# Designing a minibinder for an Actinophytocola histidine kinase-like protein

The binder covers an exposed strand edge and a neighbouring helical face on a histidine kinase-like protein from Actinophytocola. This surface mixes hydrophobic side chains with charged ones, many of them arginines.

Target sequence: MTLPFADPATLILPTADEPAPAVVRGWVRIELAAVPVVPRLRTAFVAEELVRNARQHGEPPFVLRVALDRSVSALRVYVEDCAPHSGGAWRTRGGLALVDGLSRGWGVERRVRAKTVWAEVPL

Starting binder, 67 residues: PPRVVRRGRMRVVRRPDGTEIITFRGNPERRRAYDRFLATFDERADQYDADELEDAVLAAFRRTFGQ

Backbone model:
């Protein structure tokens, strides 16, 4: 299967005690240096919030991926963590309300031993 | 066969293998408000390096919209 965008940039946060949102924002700034400032800011904030969610509710390693999808004029942000399956209904809260406002769409895929939260951030 | 449930801007798909996929359409009214806010920094964006701009915008954004 061929992805509709360039190879994703990947940041791995191998432990729960890794630094903070500033690492994520700095990484996004470097990787998206060619992107106009407003969509770059939206993406950095979304990435920070998704990583915060993963650190609060999941287990390392945390894998952040960002890719440009020119076919829909958007940046796709993915954060995967190793969340134990809780068996309960997934709940939307914490900082994800801001992701809801910054994204064209977002979602979560829950598997037995992992979850991926993703967002599609318009350019 | 996957089961699909839709409620408002939320859609849930549950597959037989136990995978659950939940998607949300974005909130266009909130997005317009956020974009209007972010645009207030656009005129001045070339006056800052990227670190200064991000920090200023994040602080102001959280002050305005964060709870």
């Amino acid at each position: 299967m061929t992805l509709p965008f360039a190879d994703p940039a990947t940041l791995i946060l191998p432990t729960a005690d890794e630094p903070a949102p500033a690492v994520v924002r700095g990484w996004v700034r470097i990787e998206l240096a060619a992107v106009p400032v407003v969509p770059r800011l939206r993406t950095a904030f979304v990435a920070e919030e998704l990583v915060r969610n993963a650190r609060q509710h999941g287990e390392p390693p945390f894998v952040l991926r960002v890719a440009l999808d020119r076919s829909v004029s958007a940046l796709r942000v993915y954060v995967e963590d190793c969340a134990p399956h809780s068996g309960g209904a997934w709940r939307t809260r914490g900082g994800l309300a801001l992701v809801d406002g910054l994204s064209r769409g977002w979602g979560v895929e829950r598997r037995v031993r992992a979850k991926t939260v993703w967002a599609e951030v318009p350019l | 066969p996957p089961r699909v449930v839709r409620r408002g801007r939320m859609r849930v798909v549950r597959r037989p293998d136990g995978t659950e996929i939940i998607t949300f359409r974005g909130n266009p009214e909130r997005r317009r408000a956020y974009d209007r806010f972010l645009a207030t920094f656009d005129e001045r964006a070339d006056q800052y390096d990227a670190d200064e701009l991000e920090d200023a915008v994040l602080a102001a954004f959280r002050r305005t919209f964060g709870q």

The binder's third strand pairs with the target strand around Trp106 and Val108. Its first helix lies against target Leu98, Gly101 and Leu102, and its second against target Arg25, Arg29, Leu41 and Phe45. Every structure and every verdict on binding here is computed, not measured. Each step makes its substitutions in the best design so far and is compared with it.

## Step 1: T19D/A50I

Binder Thr19 rests against target Glu109, while Ala50, in the second helix, has no steady partner. The ranking is about unchanged. Asp19 meets target Arg111 but brings like charge near Glu109, effects that may cancel, and Ile50 finds no partner. Neither is kept.

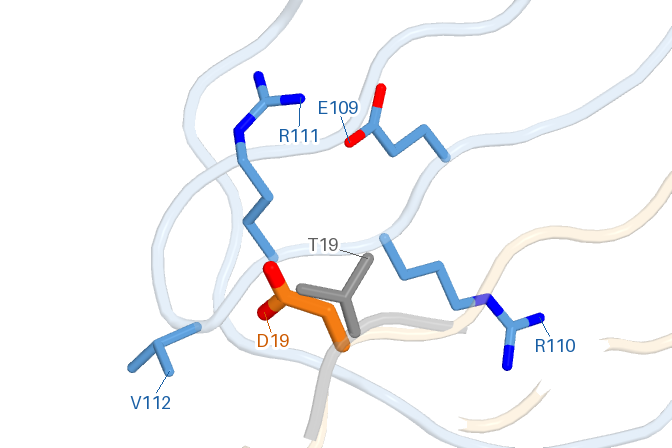
T19D, with the old side chain gray, the new one orange, and target Glu109, Arg110, Arg111 and Val112 blue. Throughout, dashed lines are the polar contacts of just the one model drawn; the text follows the consensus of the predictions, so the two can differ.

## Step 2: G26H/F61M

Binder Gly26, in a loop, makes a backbone hydrogen bond with target Arg104, and Phe61 sits against target Phe45, Leu98 and Leu102. The pair ranks lower and is dropped. The prediction yields no reliable binding pose, so contacts cannot show which substitution is responsible.

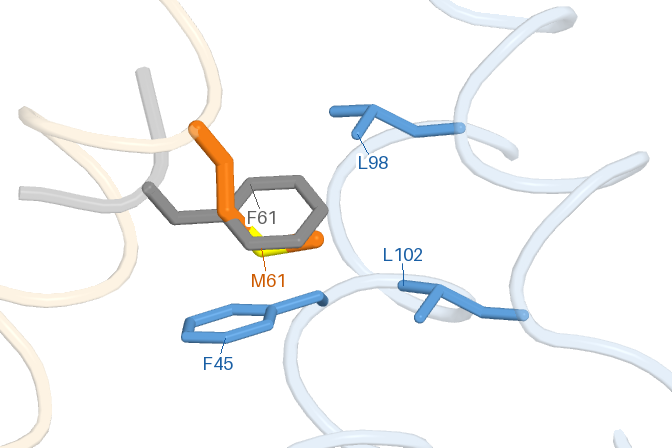
F61M beside target Phe45, Leu98 and Leu102.

## Step 3: L58F

Leu58, in the binder's second helix, touches target Arg25 and Phe45. The predicted effect is neutral, and leucine stays. Phenylalanine keeps both partners and adds target Ala44, suggesting room for a ring but little reward.

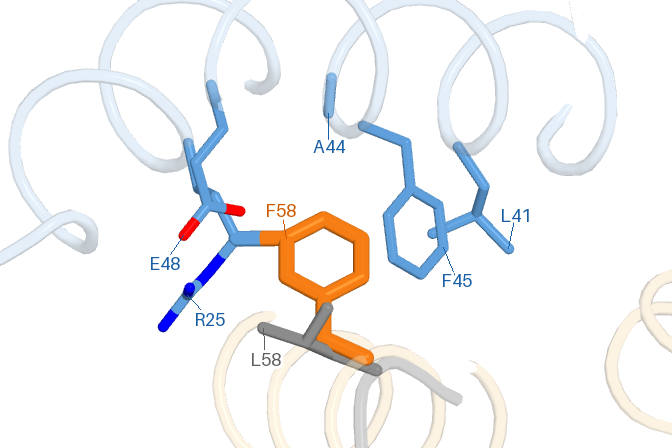
L58F with target Arg25, Ala44 and Phe45.

## Step 4: F61L

Binder Phe61 spans target Phe45, Leu98 and Leu102. With leucine the design comes out level in the prediction, so Phe61 remains. Leu61 loses Leu102 but holds the other partners, so a smaller hydrophobic residue appears sufficient.

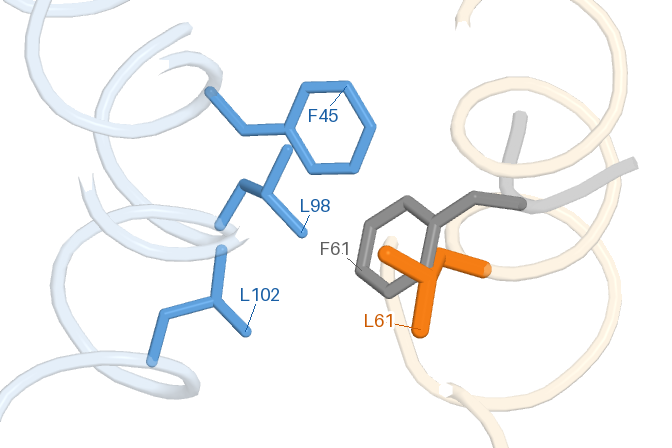
F61L among target Phe45, Leu98 and Leu102.

## Step 5: I22V/F61E

Ile22, on the binder's pairing strand, touches target Trp90 and Val108, and Phe61 covers the hydrophobic patch by target Phe45. These substitutions are predicted to destabilize the complex and are discarded. The pose shifts, Val22 keeps only its backbone bond to Val108, and Glu61 has no steady contact. Charge probably suits that patch poorly, though the lost strand packing may also matter.

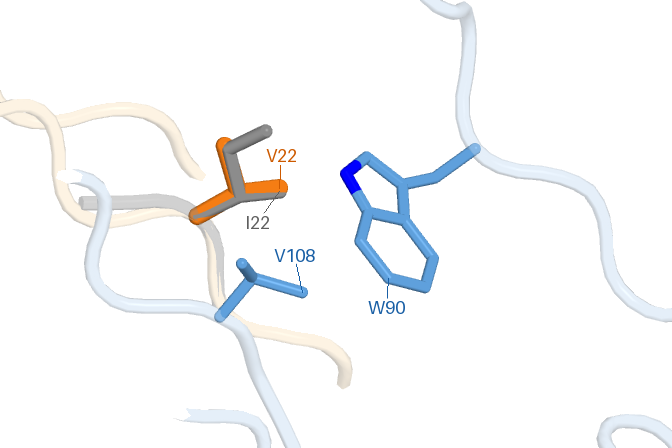
I22V near target Trp90 and Val108.

## Step 6: T19E/D51E

Binder Thr19 touches target Glu109, and Asp51, in the second helix, forms a salt bridge with target Arg29. The ranking holds steady, and neither substitution is adopted. Glu19 bridges to target Arg111 despite nearby Glu109, while Glu51 only grazes Arg29. One salt bridge may simply replace another.

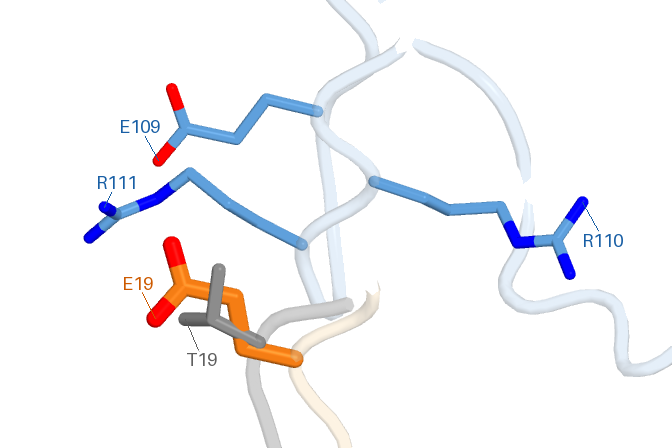
T19E with target Glu109, Arg110 and Arg111.

## Step 7: L58M

Binder Leu58 lies against target Arg25 and Phe45. Methionine ranks no higher or lower, and leucine is retained. The contacts are the same, again suggesting that several hydrophobic shapes fit here.

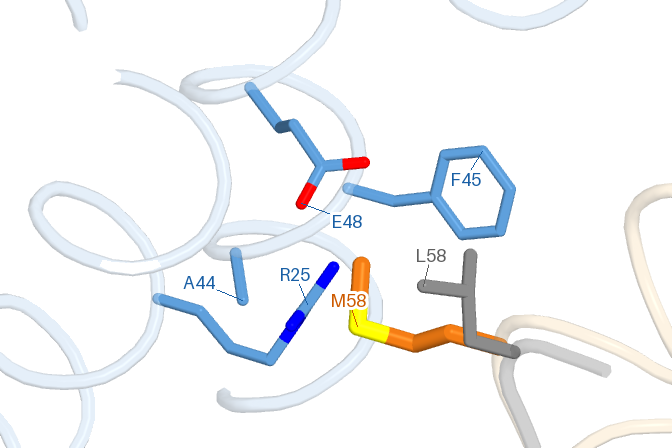
L58M beside target Arg25 and Phe45.

## Step 8: E20K/A50H

Glu20, on the binder's pairing strand, holds target Arg110 by a backbone hydrogen bond and a salt bridge; Ala50 has no steady contact. The prediction hardly moves, and the pair is set aside. Lys20 retains the backbone bond, and His50 brushes target Arg40. The lost salt bridge seems dispensable.

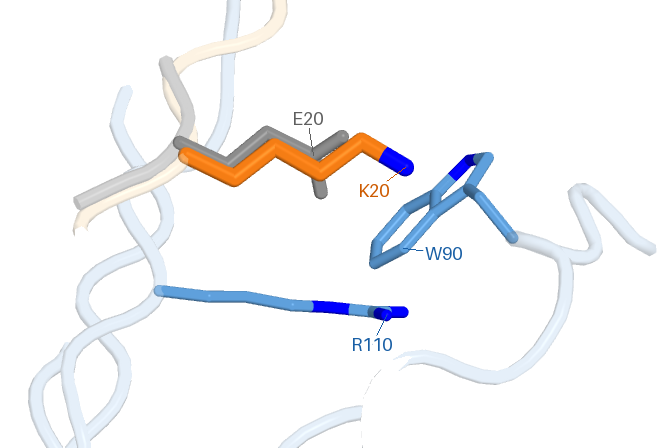
E20K near target Trp90 and Arg110.

## Step 9: F37L

Phe37, in the binder's first helix, makes no steady contact with the target. The substitution ranks higher and gives the new best design so far. Leu37 has no target partner either, but binder Glu54 leaves target Leu41, meets Phe45 and gains a salt bridge with Arg25. The smaller side chain may let the binder's helices settle differently.

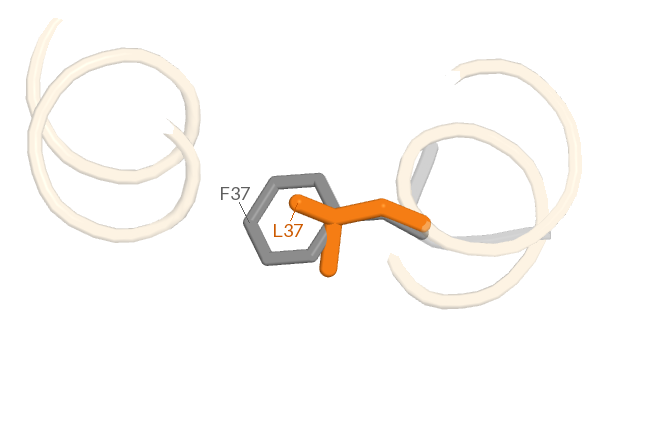
F37L, with no target residue close enough to draw.

## Step 10: L53F

Leu53, in the binder's second helix, now touches target Leu41. The predicted effect is negligible, so leucine stays. Phe53 meets the same residue, and its extra bulk seems to add little.

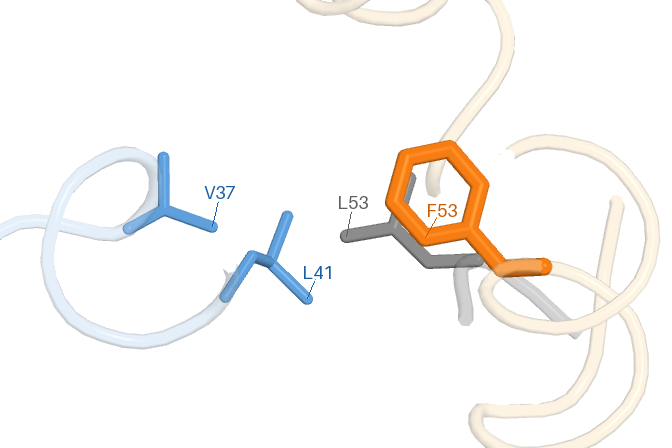
L53F beside target Val37 and Leu41.

## Step 11: I21L/Y34S

Ile21, on the binder's pairing strand, touches target Glu109, and Tyr34, in the first helix, covers target Leu98, Gly101 and Leu102. The design comes out behind in the prediction and is dropped. Leu21 keeps its contact, whereas Ser34 offers only a hydrogen bond to the Gly101 backbone. Losing the ring is the likelier cause.

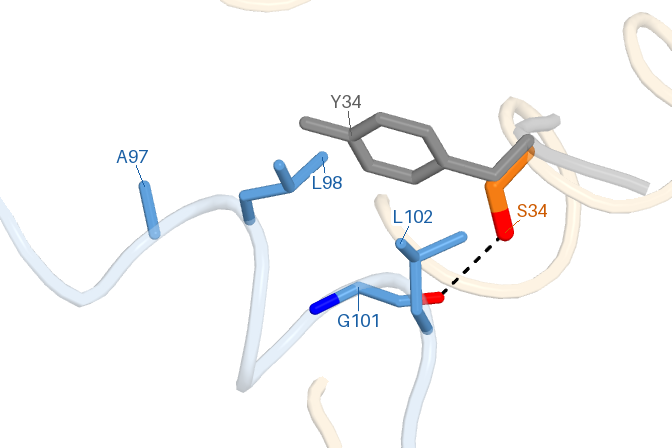
Y34S with target Leu98, Gly101 and Leu102.

## Step 12: Y34N

Binder Tyr34, lying over target Leu98, Gly101 and Leu102, now changes alone. The predicted effect is negative, and tyrosine stays. Asn34 hydrogen bonds to the Gly101 backbone and touches Leu102 but misses Leu98. Glycine leaves a flat space that a ring can probably cover better than a short polar group.

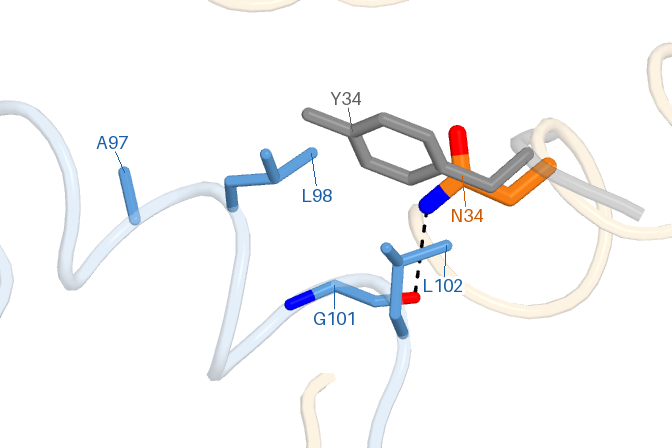
Y34N with target Leu98, Gly101 and Leu102.

## Step 13: L53P

Binder Leu53 contacts target Leu41 from within the second helix. Proline ranks far worse and is rejected. Pro53 has no steady partner, and neighbouring binder Glu54 loses its packing against target Arg25 and Phe45. Lacking a backbone amide hydrogen, proline probably distorts the helix.

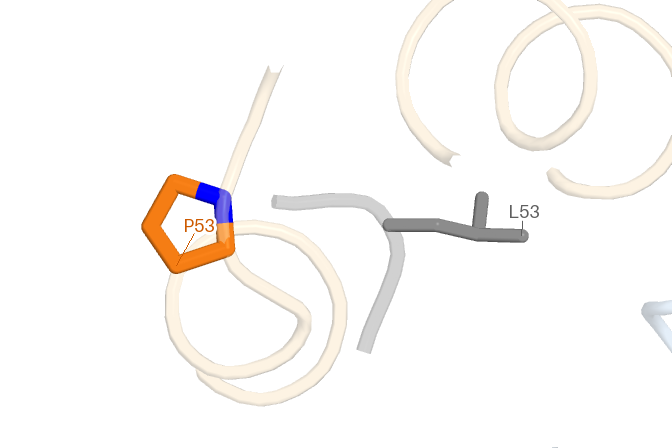
L53P, with the old binder overlaid on the new pose and no target residue close enough to draw.

## Step 14: Y34S/L53F

Binder Tyr34 covers the patch around target Gly101, and Leu53 touches target Leu41. Together the substitutions fall far behind in the prediction, and neither is kept. Ser34 again bonds only to the Gly101 backbone, while Phe53 retains Leu41. Since L53F alone is neutral, the missing tyrosine is the main suspect, though the contacts do not explain the size of the drop.

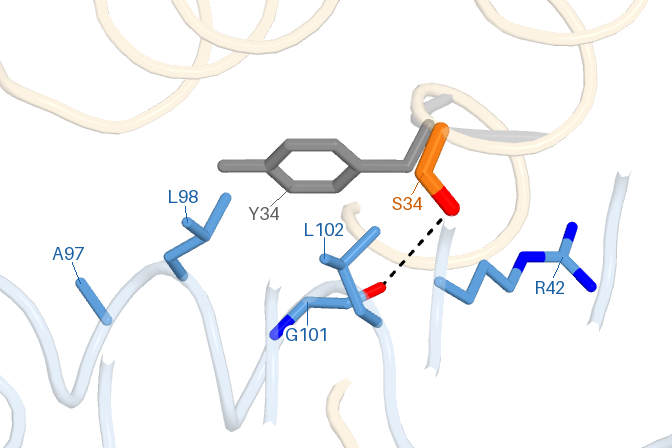
Y34S near target Arg42, Leu98, Gly101 and Leu102.

## Step 15: R15W/N27R

Arg15, on the binder's second strand, has no steady target contact, and loop residue Asn27 by now only skims target Asp100. The pair is predicted to stabilize the complex, and both are carried forward alongside F37L. Arg27 forms a salt bridge with Asp100, binder Arg31 gains target Leu102, and Trp15 stays off the interface. The charge pairing is a plausible cause, but neither substitution is tested alone.

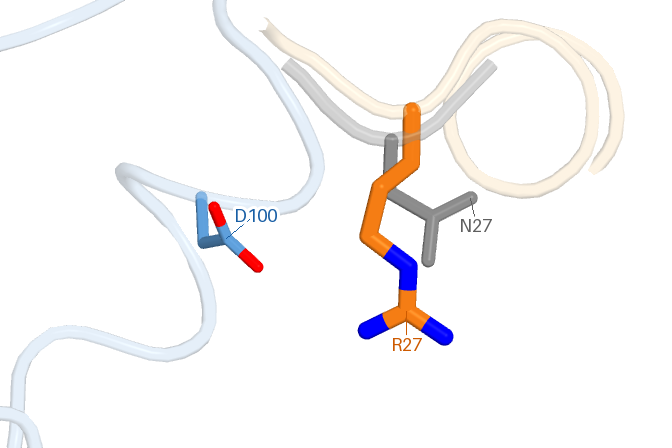
N27R beside target Asp100.

## Step 16: R27D/L58F

Binder Arg27 pairs with target Asp100, and Leu58 touches target Phe45. The predicted effect is strongly negative, and both are dropped. Asp27 makes a backbone bond with Asp100 but sets acid beside acid, while Phe58 adds target Arg25 and Glu48. L58F was neutral earlier, which points toward the charge reversal.

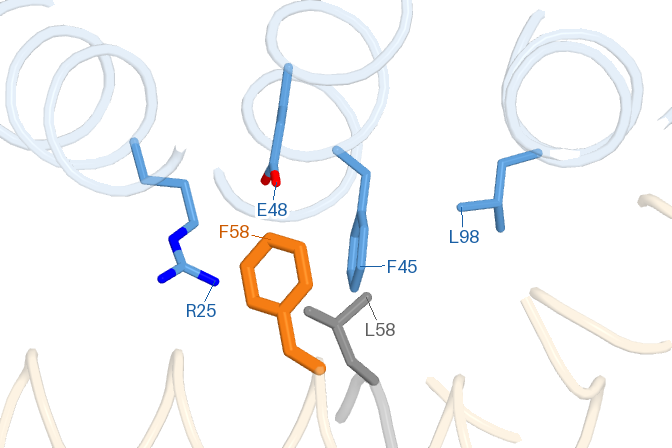
L58F with target Arg25, Phe45 and Glu48.

## Step 17: R27D/L53F

The old contacts are binder Arg27 with target Asp100 and binder Leu53 with target Leu41. This variant ranks much lower and is discarded. Phe53 preserves its contact, while Asp27 again faces like charge. Repulsion in place of a salt bridge would account for both this step and the previous one.

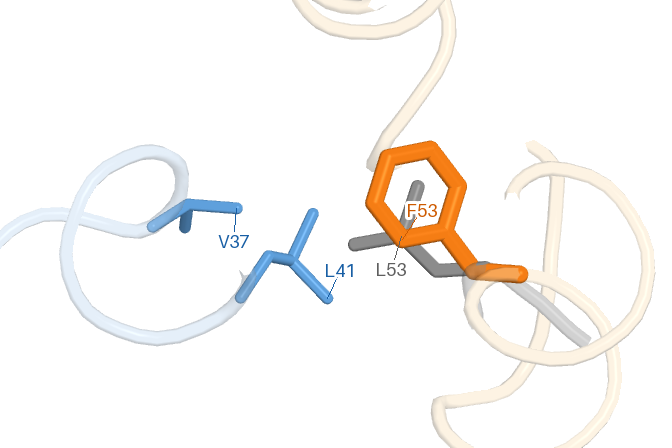
L53F near target Val37 and Leu41.

## Step 18: T23S/G26D

Thr23, on the binder's pairing strand, touches target Trp118, and Gly26 bonds to the backbone of target Arg104. The pair ranks worse and is not kept. Ser23 still reaches Trp118, but Asp26 loses the backbone bond and merely leans on Arg104. The loop may need glycine's conformational freedom, as step 2 also hints, although position 26 never changes alone.

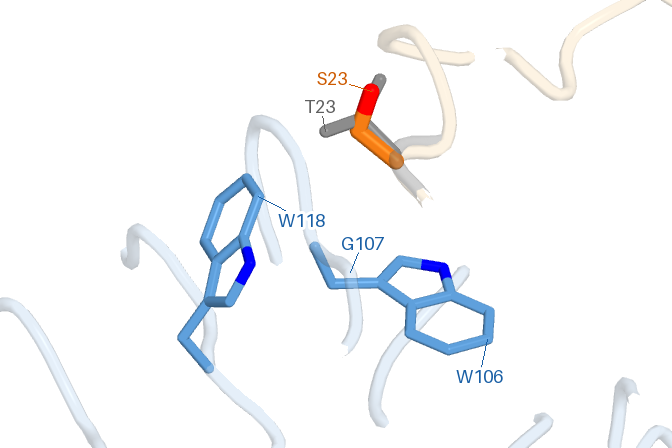
T23S with target Trp106, Gly107 and Trp118.

## Step 19: E54K

Glu54, in the binder's second helix, forms salt bridges with target Arg25 and Arg29 and touches Phe45. Lysine is predicted to destabilize the complex greatly, so glutamate stays. Lys54 keeps Phe45 and pairs with target Glu48, but this apparently cannot replace the bridges to the arginines.

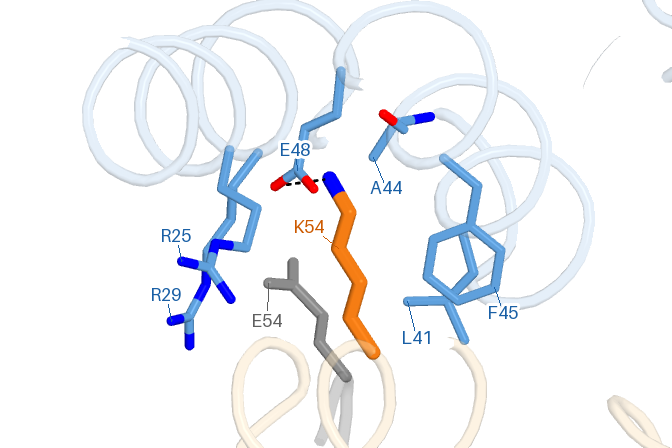
E54K among target Arg25, Arg29, Phe45 and Glu48.

## What this target wants

The best design overall carries R15W/N27R/F37L. It ranks far higher than the start, and its interface is predicted with confidence.

Final binder: PPRVVRRGRMRVVRWPDGTEIITFRGRPERRRAYDRLLATFDERADQYDADELEDAVLAAFRRTFGQ

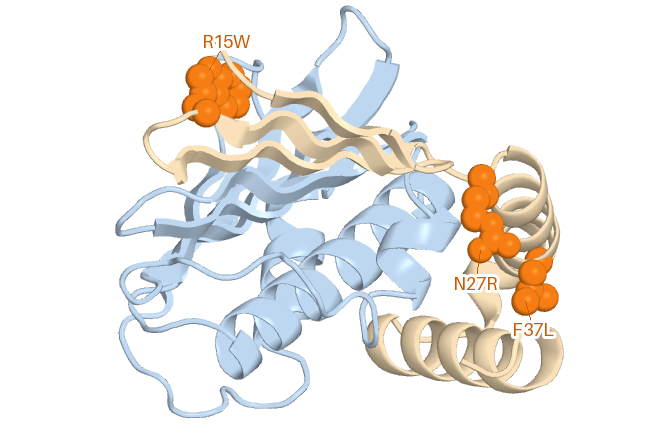
The final complex, target pale blue and binder pale orange, with side chains that differ from the start as orange spheres.

The predictions favor matched charges at two sites: an acid at binder position 54 facing target Arg25 and Arg29, and arginine at 27 facing target Asp100. Between them, they favor Tyr34 over target Gly101 and its neighbouring leucines. Hydrophobic residues at binder positions 53, 58 and 61 cover target Leu41, Phe45 and Leu98, with some freedom in size. Leucine is preferred to phenylalanine at 37, apparently through an indirect effect.

Binder residues 20, 22, 24 and 26 pair with the target strand through their backbones, and keeping Gly26 looks prudent. Positions 19, 20 and 50 appear tolerant of side-chain changes.

The predictions disfavor lysine at 54, small polar residues at 34 and proline at 53. On the evidence of paired substitutions only, they also argue against acids at 27 and 61.